# Minibinder mutations against a CBM6 domain-containing protein

The target was a CBM6 domain-containing protein from Agaricomycetes.

Target sequence: MGDRWRPSLLGSSTYMWFPLSWSSGKPQIVQADVWNLNLSAGTYTVASGTTYEAESGSISGSATIMSDSSFSGGKAVGYLGNGGSVTINNVQGSGSVQWVSLYFANGDSAWRNTTISVNGGSSVLVDQPNTGGGHVILSVPVKLTLRSGGNTITVASNQNTYAADLDKIVVYTAS

Starting binder sequence: GVRVFANLRKLDDDDDDDDEEEARELIIRELIDFLRKNPLPSFVRDFPLRFGGKLFYVRVTVDRS

The two are predicted to dock like this:
């Protein structure tokens, strides 16, 4: 009875509770879409986002450019933490709370986490689940308050271990 | 407004990936139907999806603002 249980979303399909666990295999990852839903109309649109590659930022401390064909643009930033950071400048904001997706690879069975801060402000802690491999990219979204115009985004870690390798961030339009 | 972030992870080692776009369409249609019937606040959920004889692992983040 310690297993986690999830309902199915398959409409008129049988609703079932499954134990939730991460498999040890090497699954293929499908890049997720971001959708704006109109529930009353039963319609949706694909949300627009702007991509900023992690390797285009300024790296500091232990942070290191990692090359692999699986990363967007062929590169990611690793060794974030213990003084290591990457700073992405001129991230365009609309002067509101906006969703930002962090794309990362975490091949460890243990979850990692990363910190993200805006314009030198307080950092937000973001969990980075096991992605299933060091070359397997997932994303997690976070809400950030962005000023109108250019913003400076800093990604690092406040833990004894390094954050997962950062591939890119995507900033979505305000909803 | 309602914004959804979804990640799919195909669990089979099958190289046939023609079903991925159709799986995404199924997820969004089923999610719309679910949310119309279930006025939940913002949430994150993981769930399995069987589509086209393949098993996917899906994580959705639903932001209801």
């Amino acid at each position: 009875m310690g297993d986690r249980w999830r309902p199915s979303l398959l409409g008129s399909s049988t609703y079932m509770w499954f134990p939730l666990s991460w498999s040890s295999g090497k699954p293929q990852i499908v890049q997720a879409d971001v959708w704006n839903l109109n529930l009353s109309a039963g319609t949706y649109t694909v949300a627009s986002g702007t991509t900023y590659e992690a390797e285009s930022g300024s790296i500091s401390g232990s942070a290191t450019i990692m090359s692999d064909s699986s990363f967007s643009g062929g590169k990611a930033v690793g060794y974030l933490g213990n003084g290591g950071s990457v700073t992405i400048n001129n991230v365009q904001g609309s002067g509101s709370v906006q969703w930002v997706s962090l794309y990362f690879a975490n091949g460890d069975s243990a979850w990692r986490n990363t910190t993200i801060s805006v314009n030198g402000g307080s950092s937000v802690l973001v969990d980075q689940p096991n992605t299933g491999g060091g070359h397997v990219i997932l994303s997690v979204p976070v809400k950030l308050t962005l000023r109108s115009g250019g913003n400076t985004i800093t990604v690092a870690s406040n833990q004894n271990t390094y954050a997962a390798d950062l591939d890119k961030i995507v900033v979505y339009t305000a909803s | 407004g309602v914004r959804v972030f979804a990640n799919l992870r195909k669990l089979d080692d099958d190289d046939d990936d023609d079903d991925e776009e159709e799986a995404r369409e199924l997820i969004i249609r089923e999610l719309i139907d679910f949310l119309r019937k279930n006025p939940l606040p913002s949430f994150v959920r993981d769930f399995p999806l069987r589509f086209g004889g393949k098993l996917f692992y899906v994580r959705v983040t639903v932001d209801r603002s």

All structures and binding effects were predicted from computer-generated interfaces, and none was measured.

## Design 1: V44T

The model predicted improved binding for V44T over the starting binder. Position 44, in the binder's second strand, made no lasting target contact as either valine or threonine. The binder shifted, and its Ile32 lost touch with the target's Thr43. Threonine adds polarity at nearly constant size, but the contacts did not explain the gain. This design became the current lead.

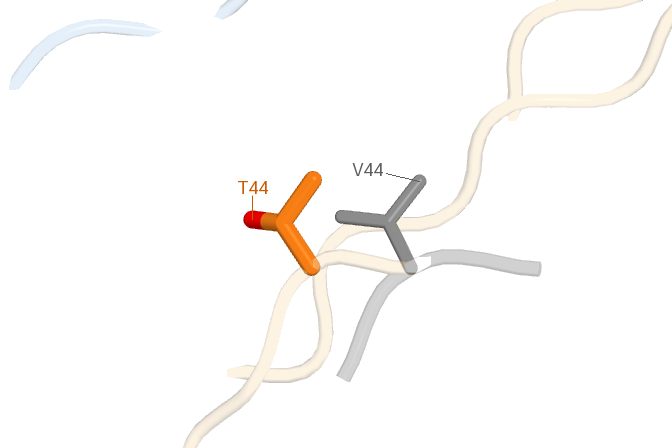
V44T, with no target residue near enough to draw; close-ups show the old side chain in gray, the new in orange and target residues in blue. Here and below, any dashes link polar atoms that lie close in one sampled model; only those that persist from model to model count as bonds in the text.

## Design 2: R3N + R29I

Against the current lead, R3N + R29I was predicted to bind far more weakly. Arg3, in the binder's first strand, had rested on the target's Val34 and hydrogen-bonded to its Asn36 and Thr173. The binder's helical Arg29 had bonded to the backbone of target Gly42. Asparagine has less reach and isoleucine has no side-chain donor, so either could have mattered. No reliable complex emerged, and both mutations were dropped.

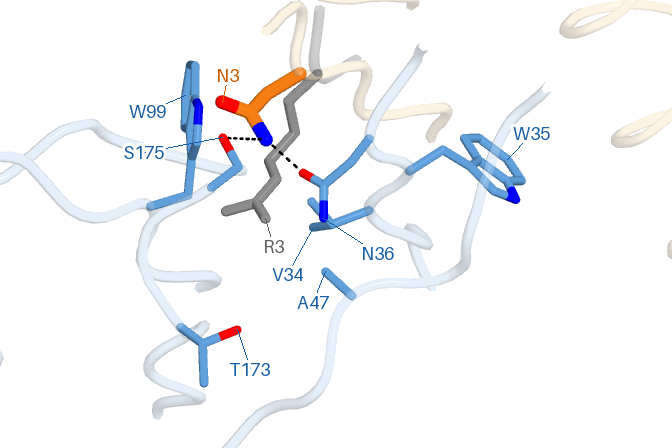
R3N beside target Val34, Asn36 and Thr173.

## Design 3: A6M + I27L

Predicted affinity following A6M + I27L turned out higher. Like alanine, the binder's Met6 paired its backbone with the target's Asp33 and lay against its Trp35. In the binder's helix, Leu27 grazed target Phe18, where isoleucine had made no steady contact. A longer side chain over tryptophan or leucine's better fit to a helix may have helped, although the pose also moved. Both mutations entered the current lead.

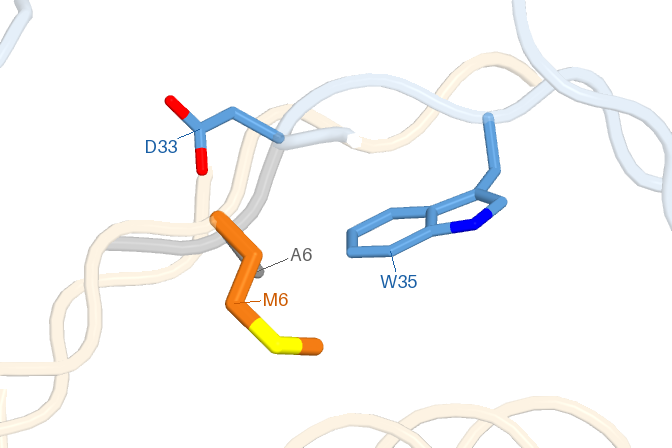
A6M beside target Asp33 and Trp35.

## Design 4: E22K

E22K was likely neutral for binding relative to the current lead. This binder helix position leaned on the target's Trp22 and Pro27 with either charge. The contact probably relied on the methylene groups that glutamate and lysine share. Glu22 was retained.

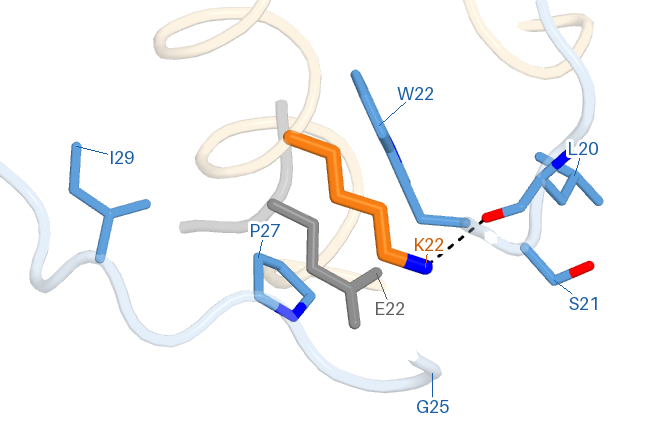
E22K near target Trp22 and Pro27.

## Design 5: V4I + Y57Q

The computed binding verdict for V4I + Y57Q was steady. In the binder's first strand, Ile4 kept the backbone bond to target Trp35 and the contact with target Leu37, and also reached the tryptophan's side chain. In the third strand, Gln57 gave up tyrosine's contact with target Leu138. Gain and loss may have cancelled as the binder moved. Neither mutation was kept.

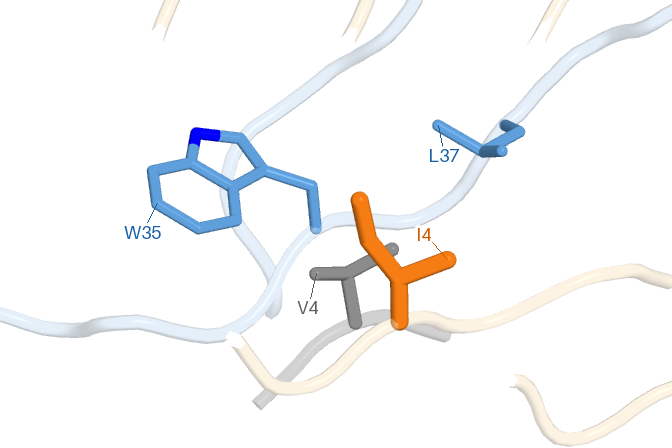
V4I beside target Trp35 and Leu37.

## Design 6: F47D

Model output for F47D indicated impaired binding. Phe47, in the binder's second strand, had lain against the target's Trp5 and Pro7. Aspartate held no target contact, and the binder repositioned. A short, charged side chain is costly to bury against nonpolar rings, which plausibly explained the loss. Phe47 stayed.

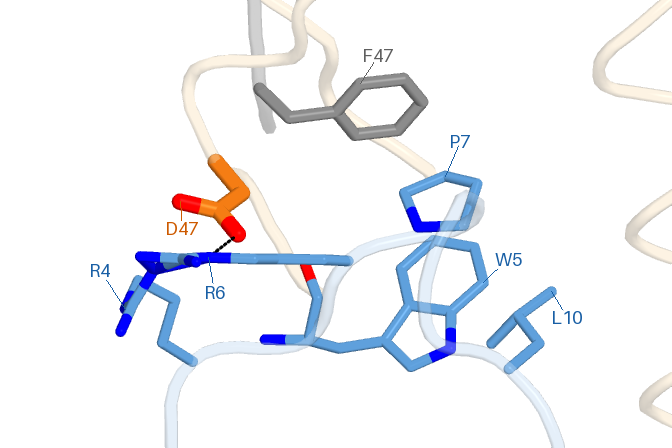
F47D near target Trp5, Pro7 and Leu10.

## Design 7: L26F + S65N

L26F + S65N and the current lead were predicted to bind equivalently. Phe26 in the binder's helix met the target's Phe18 as leucine had, so aromaticity brought no evident benefit. At the binder's C-terminus, Asn65 lost serine's glancing contact with target Ser175. The lead was unchanged.

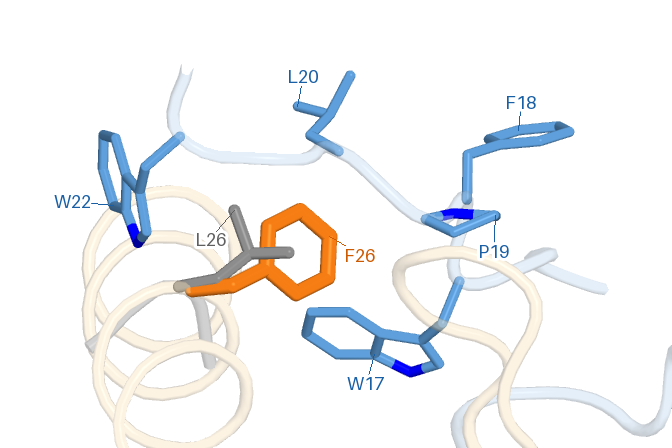
L26F near target Trp17, Phe18 and Trp22.

## Design 8: V4Y + E22L + L26H + G52A

Predicted affinity after V4Y + E22L + L26H + G52A was far lower, and the complex could not be modelled with confidence. The binder's Val4 had adjoined target Leu37, while its Glu22 had met target Trp22 and Pro27. Its Leu26 had touched target Phe18, and its loop residue Gly52 had brushed target Leu20. Tyrosine might have crowded the paired strands, or alanine strained the loop, but no cause was isolated. All were discarded.

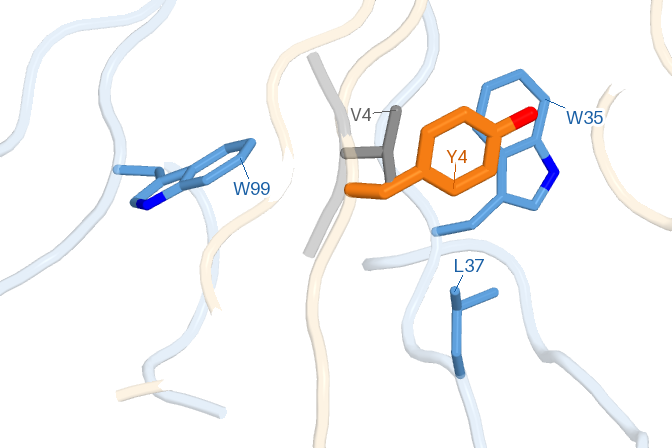
V4Y with target Trp35, Leu37 and Trp99.

## Design 9: I32N + R50M + L55V + R64I

I32N + R50M + L55V + R64I was expected to be neutral for binding. The binder's helical Ile32 had nestled among target Leu37, Gly42 and Tyr44. Asparagine kept only the glycine contact but hydrogen-bonded to the backbone of target Thr43, perhaps in compensation. Binder strand positions 50 and 55 and tail position 64 had at most faint target contacts before and after. None was carried forward.

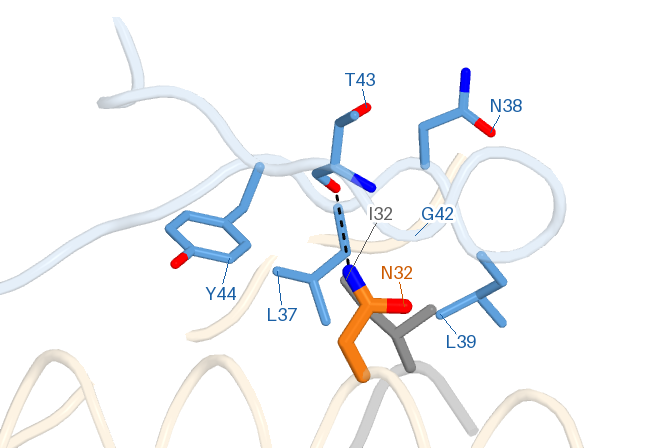
I32N among target Leu37, Gly42, Thr43 and Tyr44.

## Design 10: V2T + L26F

For V2T + L26F, the predicted binding held steady. Thr2, opening the binder's first strand, preserved the backbone bond to target Leu37 and the contacts with target Leu37 and Leu39, probably because it is branched like valine. This time the binder's Phe26 lost contact with target Phe18 in an altered pose. The lead stood.

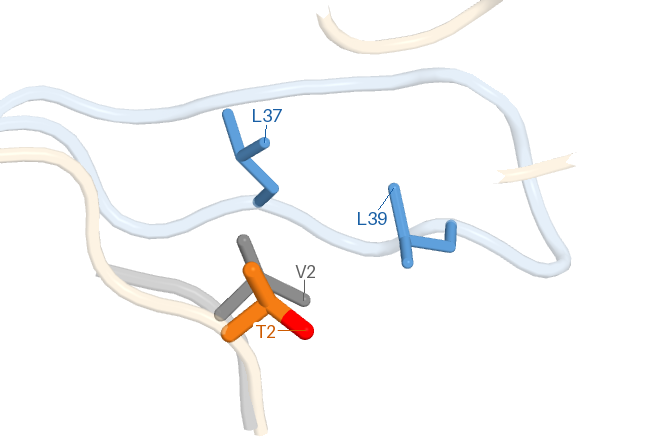
V2T beside target Leu37 and Leu39.

## Design 11: R3E + N7E

The model indicated improved binding for R3E + N7E, both in the binder's first strand. Glu3 exchanged arginine's partners for a hydrogen bond to target Trp99 and a salt bridge with target Lys143. Glu7 preserved asparagine's hydrogen bonds to target Ser139 and touched target Val30 instead of Leu138. As the pose adjusted, the binder's Leu8 gained a backbone bond to target Gln31. Charge complementarity was a plausible contributor, though the mutations were not separated. Both joined the current lead.

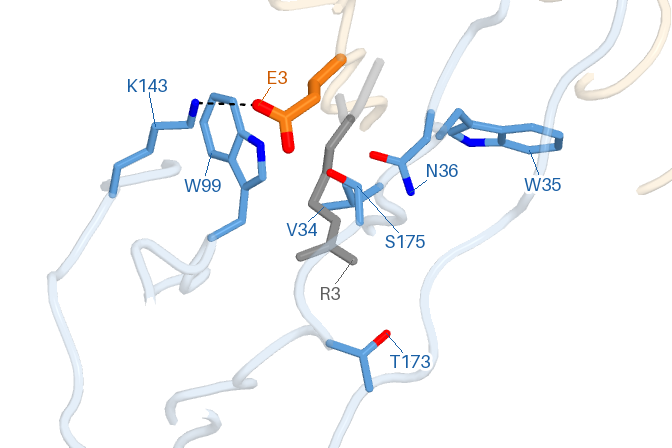
R3E with target Val34, Asn36, Trp99 and Lys143.

## Design 12: E3W + R9L + R24Y + Y57S

Compared with the current lead, E3W + R9L + R24Y + Y57S was far weaker in predicted binding. The binder's Trp3 spread across target Val34, Trp99 and Tyr172 but forfeited the Lys143 salt bridge. Further along that strand, Leu9 lost arginine's hydrogen bond to target Gln28. The helical Tyr24 lost the salt bridge to target Asp33, and Ser57 no longer reached target Pro19 and Trp22. The new nonpolar contacts apparently could not offset these combined losses, and the design was set aside.

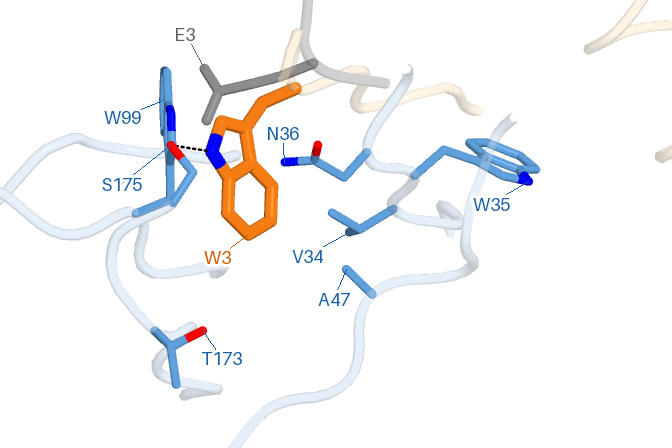
E3W near target Val34, Trp99 and Ser175.

## Design 13: E7N + F34L

Computed affinity following E7N + F34L came out much lower. The binder's restored Asn7 still hydrogen-bonded to target Ser139 but lost glutamate's close fit against that residue and target Val30. In the binder's helix, Leu34 lost phenylalanine's contact with target Leu10. Both replacements were smaller, so reduced surface coverage may have been responsible. Glu7 and Phe34 remained.

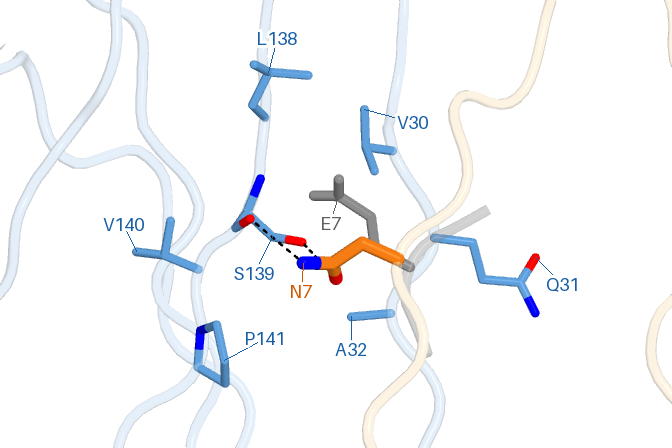
E7N near target Val30, Leu138 and Ser139.

## Design 14: L35I + G52A

L35I + G52A was predicted to be strongly detrimental to binding, and yielded no trustworthy complex. The binder's helical Leu35 had contacted target Leu39, whereas its Gly52 had no stable partner. Isoleucine's branching may have suited the helix poorly. G52A had also appeared in design 8, hinting that the loop needed glycine's backbone freedom, but it was never tested alone. Neither was adopted.

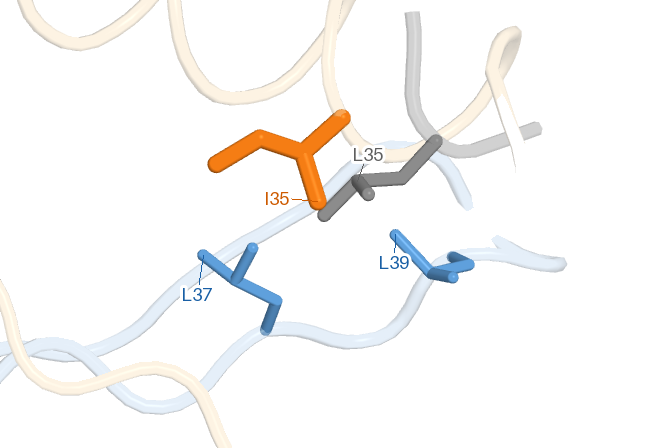
L35I, overlaid on the earlier design's pose, beside target Leu37 and Leu39.

## Design 15: V2L + V4I

The computed verdict on V2L + V4I was greatly worsened binding. Both first-strand positions kept their backbone bonds, and the binder's Ile4 again reached target Trp35. Its Leu2, however, lost valine's side-chain contacts with target Leu37 and Leu39. Since V4I had been tolerated in design 5, suspicion fell on Leu2, although the background differed. Both valines were retained.

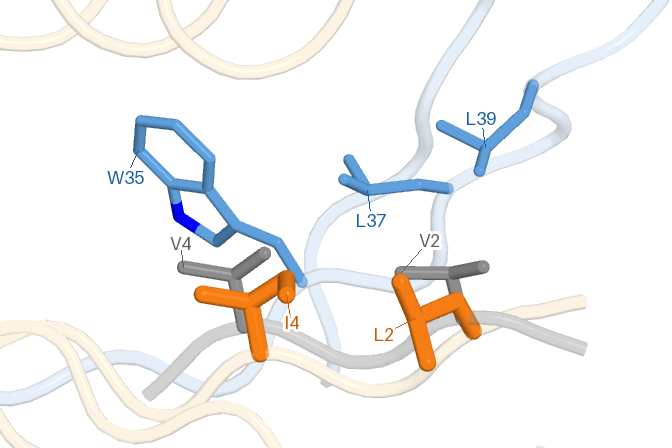
V4I and V2L alongside target Trp35, Leu37 and Leu39.

## Design 16: K10Q + E30Q + R36Y + L40V

Model output for K10Q + E30Q + R36Y + L40V suggested unaltered binding. The binder's Gln10 lost the strand's backbone bond to target Ile29. In the helix, Gln30 traded contact with target Trp5 for hydrogen bonds to target Ser8, while Tyr36 lay against target Leu39 and Ser40 without arginine's bonds to their backbones. The loop residue Val40 reached target Met1 and Gly2. These exchanges may have balanced, and none was kept.

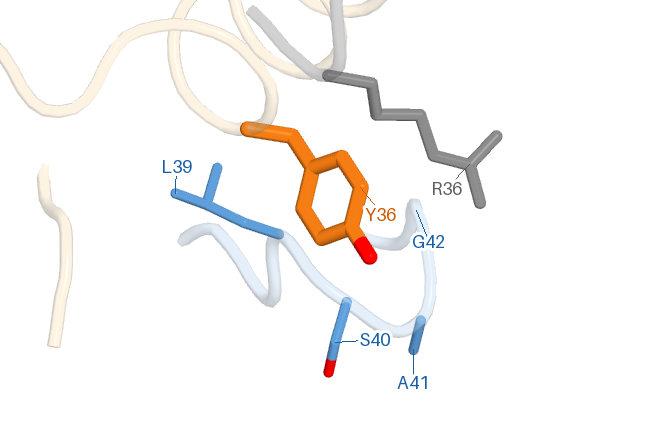
R36Y beside target Leu39 and Ser40.

## Design 17: E3D + E30W

E3D + E30W matched the current lead in predicted binding. The binder's shorter Asp3 lacked the salt bridge to target Lys143 but hydrogen-bonded to target Asn36 as well as Trp99, suggesting that the bridge was replaceable. The binder's bulky Trp30 left target Trp5 and only skimmed target Leu9. Both glutamates stayed.

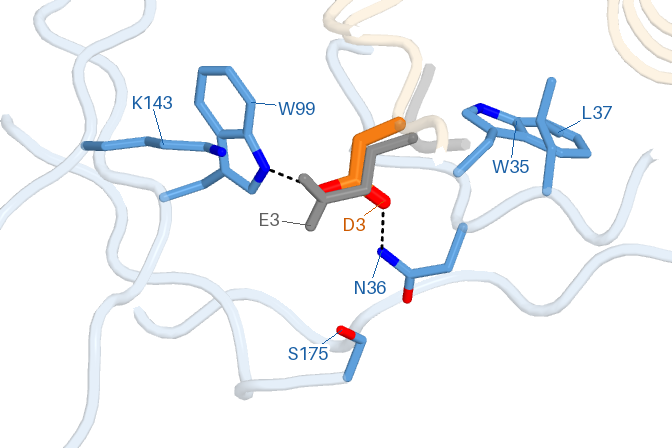
E3D near target Asn36, Trp99 and Lys143.

## Design 18: D13P + D18E + E20V + V60I

Affinity following D13P + D18E + E20V + V60I was predicted to be higher. None of the replaced residues had held a steady target contact. In the shifted pose, the binder's helical Val20 met target Val30, and Ile60 in its third strand met target Trp5. In the loop, Pro13 brushed target Lys26 and Gln28, while Glu18 remained free. The added nonpolar contacts may have helped, though no mutation could be credited alone. All were carried forward.

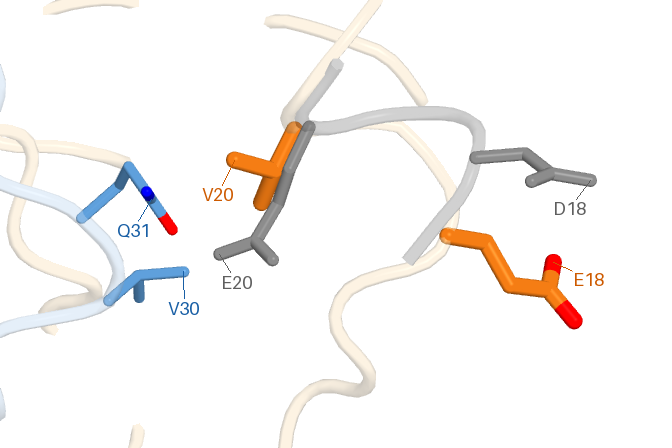
E20V and D18E near target Val30 and Gln31.

## The resulting binder

Design 18 was the best overall, with a confidently modelled interface and far better predicted binding than the start. It carried R3E + A6M + N7E + D13P + D18E + E20V + I27L + V44T + V60I.

Final binder sequence: GVEVFMELRKLDPDDDDEDVEEARELLIRELIDFLRKNPLPSFTRDFPLRFGGKLFYVRITVDRS

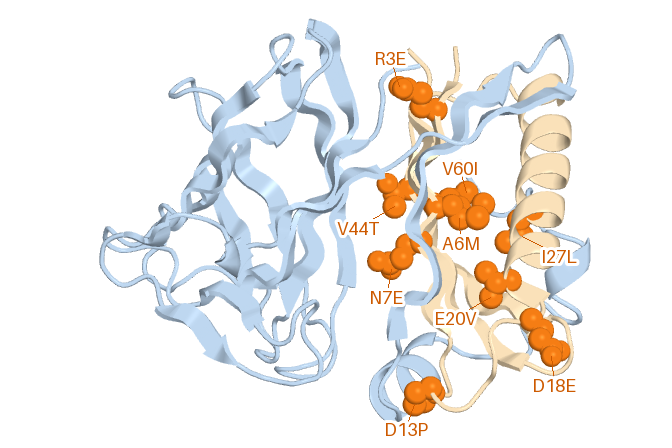
The final complex, with the target pale blue, the binder pale orange and side chains that differ from the start as orange spheres.

## What the predictions favored

The predictions favored a binder strand, residues 2 to 10, paired through its backbone with the target between Gln28 and Leu37. Along it, they favored valine or threonine at 2, valine at 4, phenylalanine at 5 against target Trp99 and Pro141, and methionine at 6. Binder position 3 suited an acidic residue near target Trp99 and Lys143, and position 7 suited glutamate beside target Ser139.

In the binder's helix, Arg24 paired with target Asp33, while the aliphatic Ile28, Ile32 and Leu35 covered the patch formed by target Trp35, Leu37, Leu39 and Tyr44. Target Trp5 drew nonpolar partners at binder positions 31, 34, 47 and 60. Binder positions 22, 30 and 36 tolerated other chemistry.

The clearest change to avoid was aspartate in place of binder Phe47. On evidence from combined mutations only, the predictions also discouraged leucine at binder position 2, asparagine or tryptophan at 3, tyrosine at 4, and replacing Arg24, Phe34, Leu35 or Gly52.